Designing a minibinder against a Bacteroidota DNA alkylation repair protein

Target sequence: MMTIPAQVKAIQKILEANSNPEALEAQQKFVPGELNAYGVRMPVLNELAKQFKTGGFELAASLWKAGMMEEKMLAAKILGLVAKKDPDKTLELIRQFAKGIDNWAVCDTIGMQSVKPIVKTHQQEIFALAEKYNSSKNFWERRLSLVLVEWYTRDPSLHAAIKKLVKPLENDPEYYVRKAVVWINKNFSKGK

Starting binder sequence: SVEEEKERIKKEFMKLSKEYKKVAKKYGKDSPEARKIYFEQVKLIEQLEKLGEESLFPSFQQL

The predicted pose of the binder on its target:
Amino acid sequence: MMTIPAQVKAIQKILEANSNPEALEAQQKFVPGELNAYGVRMPVLNELAKQFKTGGFELAASLWKAGMMEEKMLAAKILGLVAKKDPDKTLELIRQFAKGIDNWAVCDTIGMQSVKPIVKTHQQEIFALAEKYNSSKNFWERRLSLVLVEWYTRDPSLHAAIKKLVKPLENDPEYYVRKAVVWINKNFSKGK
Amino acid sequence: SVEEEKERIKKEFMKLSKEYKKVAKKYGKDSPEARKIYFEQVKLIEQLEKLGEESLFPSFQQL
Repeated sequence: MMTIPAQVKAIQKILEANSNPEALEAQQKFVPGELNAYGVRMPVLNELAKQFKTGGFELAASLWKAGMMEEKMLAAKILGLVAKKDPDKTLELIRQFAKGIDNWAVCDTIGMQSVKPIVKTHQQEIFALAEKYNSSKNFWERRLSLVLVEWYTRDPSLHAAIKKLVKPLENDPEYYVRKAVVWINKNFSKGK
Repeated sequence: SVEEEKERIKKEFMKLSKEYKKVAKKYGKDSPEARKIYFEQVKLIEQLEKLGEESLFPSFQQL
């Protein structure tokens, strides 16, 4: 049975083997700042998350600490795959991960994939978390406040609650927060 | 033309990307020096969007 450190090393070897510098350059071409990434395509990440999901919450935490974009995205994907086993632990790890968000892809993976399996059963807790982040000094947490509740745009009875989170962020000084506002506003039509 | 202005802006953005990498390595990504370049890059992206360029920024669904 592989230890968690051995699983992290195995994953890192696969990420390195699938690193594509030209794909990474294309991803970064019109991205303000820079990405700390291998340049690995999404199908590889999805397969790795499935292969290693039995590593559970401990593997997710260790991948997050490893720190590259794809490692953090895998942490968030694995967290979603095991979320129903312990929703409270899932929310605990989301709180820990939020402090280390450093790009949009990691932010959106947490809010869309980590939380997805528990959105119906933990709506109150997820809205409470979004409300906490909505006024954070950390702009990735402000973005996360909207991404965490995006699944609820499909429920018209929740639109008013979501719009209360959107309103303070409409003129946010940070580009990535304003783009999340644009994105979530488009998504209300999914619920009609 | 609009296409010529878009290309000028894209070239300037790429120049700033190279400068950002150097400045962030030397002073840190949260330094005033790096943040200044970051905001200049944002201005250029917003100009491209006003000129009809679709979001150049990859969404999660495109990754």

The site on the target included a stretch from E25 to N36, with F30 and P32 at its centre, a patch around W104, and a neighbouring group comprising E174, Y175, Y176, R178 and K179. The binder met it with two helices and a C-terminal loop. All structures and binding outcomes here were computed, not measured at the bench. Each trial altered the incumbent, the best design up to that point.

Trial 1. M14→Y replaced a helix 1 methionine lying against target F30, and F57→V a loop phenylalanine touching target W104, Y175 and Y176. Predicted affinity was essentially unchanged, and the incumbent stayed. Y14 only grazed target E25, and V57 retained just Y176, suggesting that the old contacts were dispensable.

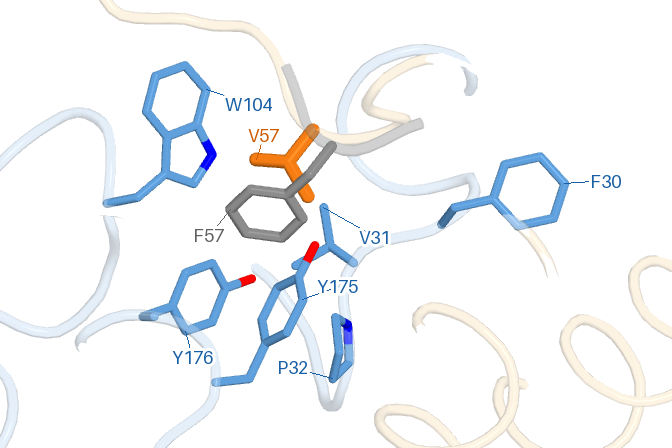
F57→V near target F30, W104, Y175 and Y176, with the old side chain gray, the new one orange and target residues blue. The close-ups each come from a single predicted structure, whose polar contacts are dashed; only those that persist from model to model count as bonds in the text.

Trial 2. Y20→L changed a helix 1 residue resting on target G33 and E34, and V42→F a helix 2 residue against target P32 and Y175. The variant was predicted to bind worse and was dropped. L20 made only faint contact. F42 additionally reached target Y176, but binder R35 lost its salt bridge to target E174, and binder Q41 its hydrogen bond to the target G33 backbone. The larger ring may have pushed helix 2 out of position.

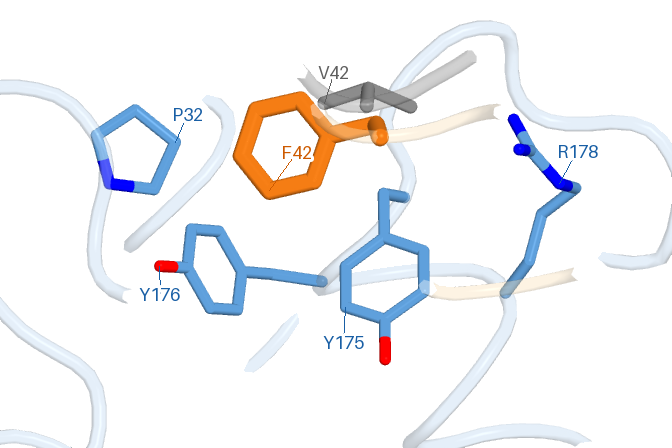
V42→F beside target P32, Y175 and Y176.

Trial 3. M14→F again replaced the methionine on target F30, while Q61→M altered a loop residue with no steady contact. Both were predicted to be tolerated, without displacing the incumbent. F14 brushed target K29, and M61 settled against target W104 and D108. Extra contact from the loop apparently added little.

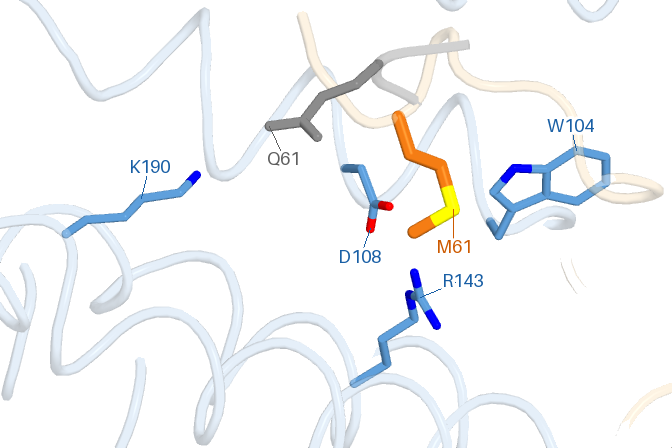
Q61→M near target W104 and D108.

Trial 4. Y20→D removed the ring over target G33 and E34, and F60→L the loop ring touching target D108. Predicted binding held level, so neither was kept. D20 hydrogen-bonded to the target E34 backbone but sat near that residue's negative charge, effects that may have cancelled. L60 contacted target W104, A105 and D108.

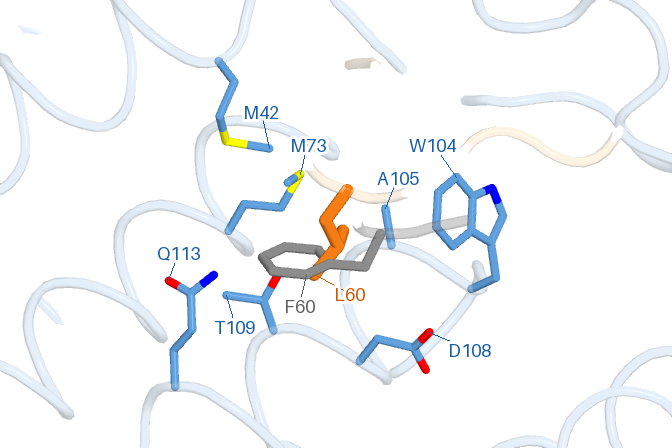
F60→L near target W104, A105 and D108.

Trial 5. In helix 2, F39→D replaced a ring that skimmed target P173 and E174. E46→Q neutralised a glutamate that lay on target Y175 and formed a salt bridge with R178. Predicted affinity was higher, and this became the incumbent. D39 had no steady contact, and Q46 kept Y175 without the salt bridge. Helix 1 gained contacts with target Q28 and K29, so the benefit may have come from a subtle reseating of the binder.

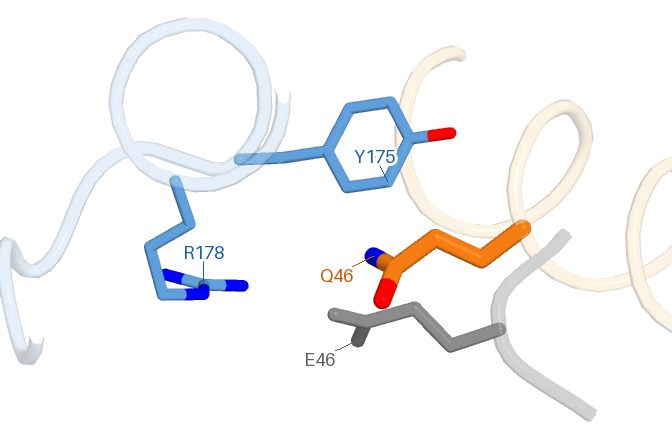
E46→Q beside target Y175 and R178.

Trial 6. F13→L shrank a helix 1 side chain spanning target Q28 to P32. In the loop, S59→N changed a residue with no steady contact, and Q62→L one that grazed target M42 and N46. The design was predicted to bind better, and all three changes were carried forward. L13 touched only target K29, while N59 and L62 had no lasting contacts. Binder L13 may have left room for its neighbours, since binder M14, I45 and F57 newly reached target E25, P32 and F30, respectively.

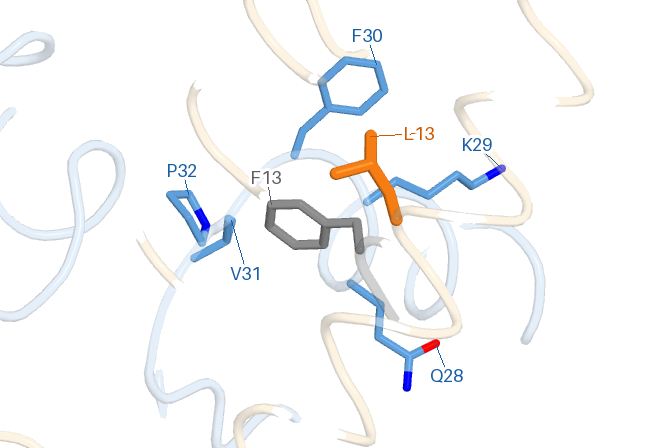
F13→L along target Q28 to P32.

Trial 7. E53→D shortened a loop residue resting on target F30, and F60→M replaced a ring now only brushing target M42 and A105. The model found binding about as likely as before, and the incumbent stood. D53 lost contact and M60 skimmed target W104, so neither original side chain seemed essential.

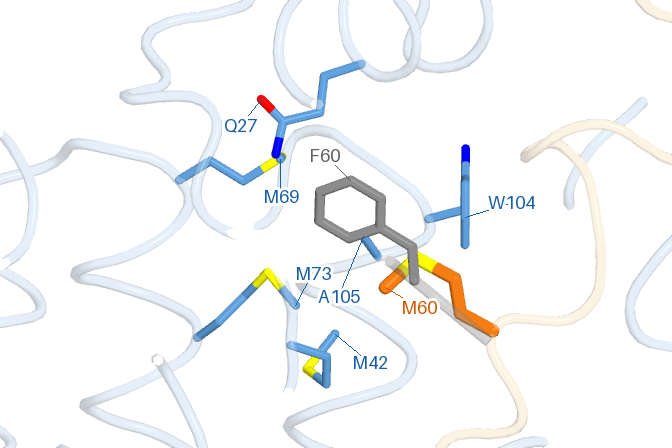
F60→M near target M42, W104 and A105.

Trial 8. Q46→N shortened the glutamine on target Y175. E49→R reversed the charge of a helix 2 residue that hydrogen-bonded to Y175 and paired with target K179. The combination was predicted to be damaging and was discarded. N46 still touched Y175, but R49 lost both polar interactions and placed a positive charge near K179, the likelier cause.

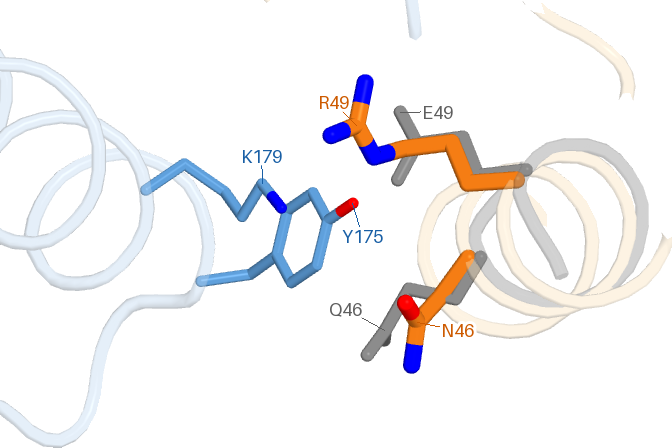
E49→R and Q46→N beside target Y175 and K179.

Trial 9. M14→Q altered the residue against target E25, Q28 and K29, and Q46→M the one on target Y175. Q41→W replaced a helix 2 glutamine that touched target P32 and hydrogen-bonded to the G33 backbone. Predicted affinity was far lower, and the incumbent remained. The binder shifted, with Q14 on target K29 and F30, and M46 still on Y175. W41 contacted target P32 and Y175 and bonded to the F30 backbone instead. Its bulk plausibly forced the move, which cost helix 1 several contacts.

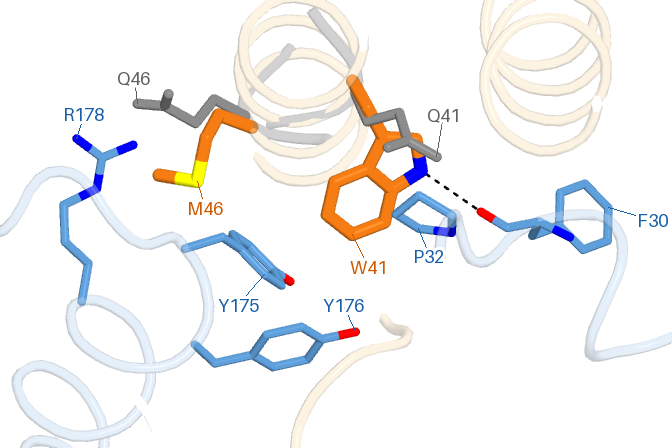
Q41→W and Q46→M near target F30, P32 and Y175, with the old binder laid onto the new pose.

Trial 10. K21→D reversed a helix 1 charge that lightly touched target L35, and F57→Y added a hydroxyl to the ring against target F30 and W104. By the model, the variant was far less likely to bind, and it was set aside. It could not be placed reliably, leaving no contacts to interpret. A buried hydroxyl or an acid near target E34 could have been costly, but both explanations are speculative.

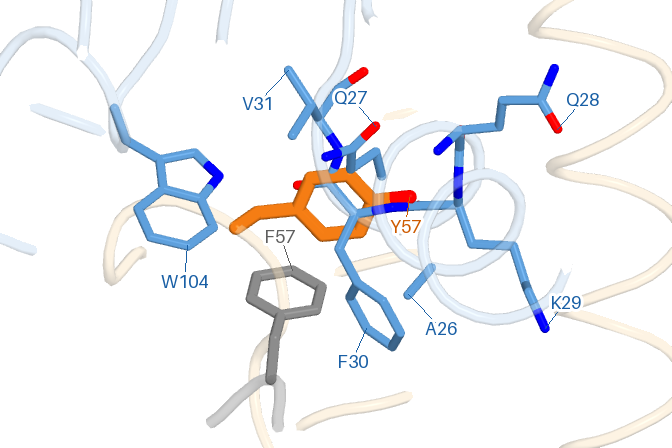
F57→Y near target F30 and W104, with the variant laid onto the earlier design's pose.

Trial 11. M14→L changed the residue lying along target E25, Q28 and K29, and L56→F a loop residue by then without steady contact. The pair was predicted to be advantageous and entered the incumbent. L14 kept the same partners, F56 had none, and binder F60 gained target M42. Leucine suits helices and is less flexible than methionine, which may have helped, but the contacts did little to explain the gain.

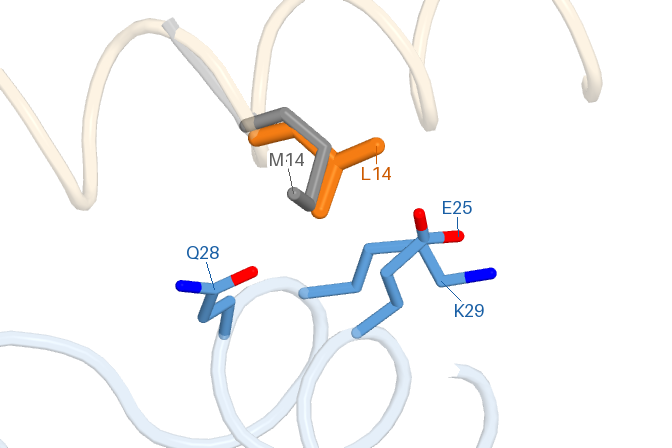
M14→L against target E25, Q28 and K29.

Trial 12. In helix 2, R35→M removed the arginine paired with target E174, and Y38→F took the hydroxyl from a ring on target P32 and G33. Predicted affinity was lower, so neither was retained. M35 made no steady contact, while F38 added target F139. The binder shifted, and its F60 lost target M42, M73 and A105. The salt bridge may have been holding the orientation.

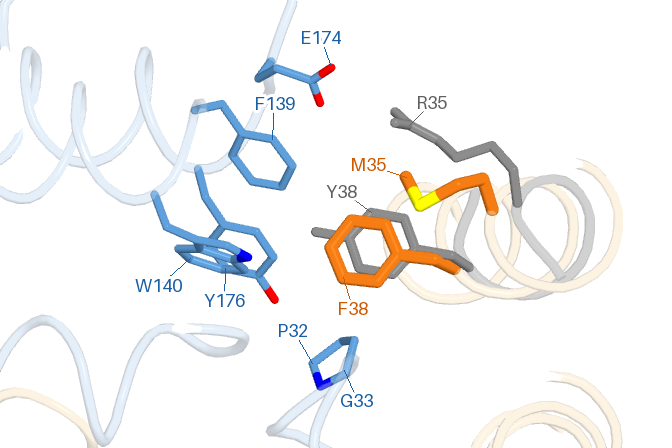
Y38→F and R35→M near target P32, G33, F139 and E174.

Trial 13. F60→L replaced the ring now nestled among target M42, M73, W104 and A105, and L63→I changed the last residue, which had no steady contact. The changes were predicted to be neutral, leaving the incumbent in place. L60 kept M42 and W104, and I63 grazed target A23. A smaller hydrophobic side chain again seemed sufficient at position 60.

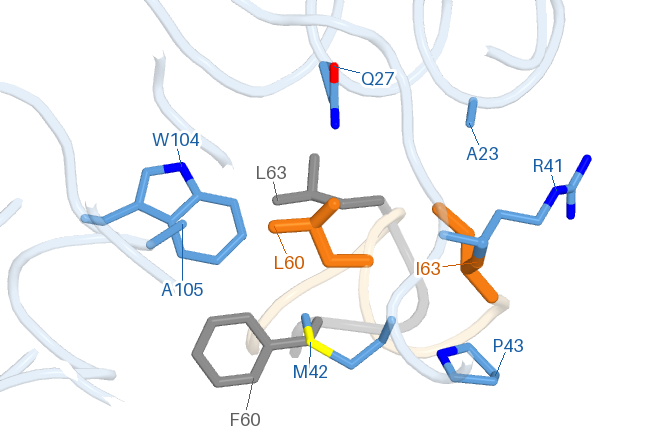
L63→I and F60→L near target A23, M42 and W104, with the old binder laid onto the new pose.

Trial 14. L13→Y enlarged the residue on target K29, K21→Q neutralised one skimming target L35 and N36, and R35→K altered the partner of target E174. This variant was predicted to bind worse and was not kept. Y13 hydrogen-bonded to the backbone of target Q28, K29 and V31, but the binder moved and its L14 lost target E25 and K29. Q21 lost contact, and K35 only brushed E174. The new bonds probably did not offset the displacement and the missing salt bridge.

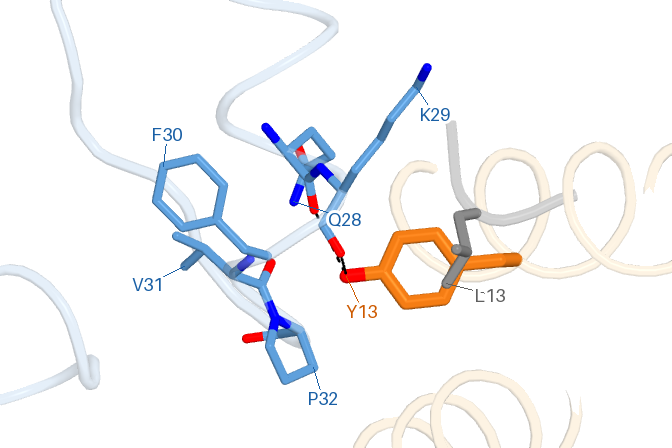
L13→Y beside target Q28, K29, V31 and P32.

Trial 15. L13→I changed the residue on target K29, Y20→L the one on target G33 and E34, and E53→P the one on target F30. The model rated binding less likely, and the incumbent was retained. I13 and L20 kept their partners, but P53 lost F30, as the tolerated aspartate had. Binder K21 gained hydrogen bonds to target L35 and N36, while binder S17 left target Q28. The contacts gave no clear cause, though isoleucine and proline may have strained the backbone.

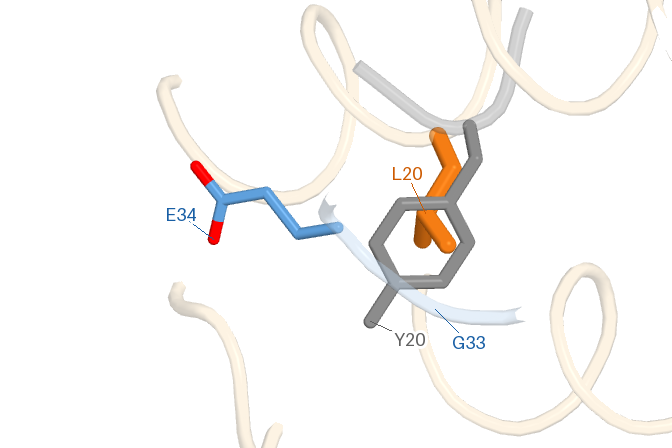
Y20→L beside target G33 and E34.

The best design came from trial 11 and was predicted to bind far better than the start, with a confidently modelled interface. It carried F13→L, M14→L, F39→D, E46→Q, L56→F, S59→N and Q62→L.

Final binder sequence: SVEEEKERIKKELLKLSKEYKKVAKKYGKDSPEARKIYDEQVKLIQQLEKLGEESFFPNFQLL

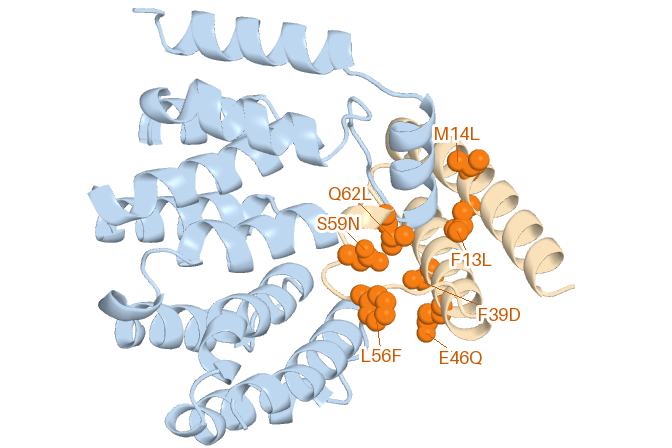
The final complex, with the target pale blue, the binder pale orange and side chains differing from the start as orange spheres.

Because changes always came in groups, preferences at single positions remain inferences. The predictions favored leucines at binder positions 13 and 14, against target E25, Q28 and K29. In helix 2, they favored retaining Y38, V42, I45 and L48 as a largely nonpolar cover for target F30 and P32, with glutamine at 46 on target Y175. The polar anchors to preserve were binder R35 with target E174, Q41 with the target G33 backbone, and E49 with target Y175 and K179. The loop was more forgiving, accepting phenylalanine, leucine or methionine at 60 near target W104.

The predictions argued against large rings at binder positions 41 and 42, tyrosine at 13, a positive charge at 49, leucine at 20, replacing R35, and combining D21 with Y57. They favored side chains that fit the existing pose over those that added contacts while displacing it.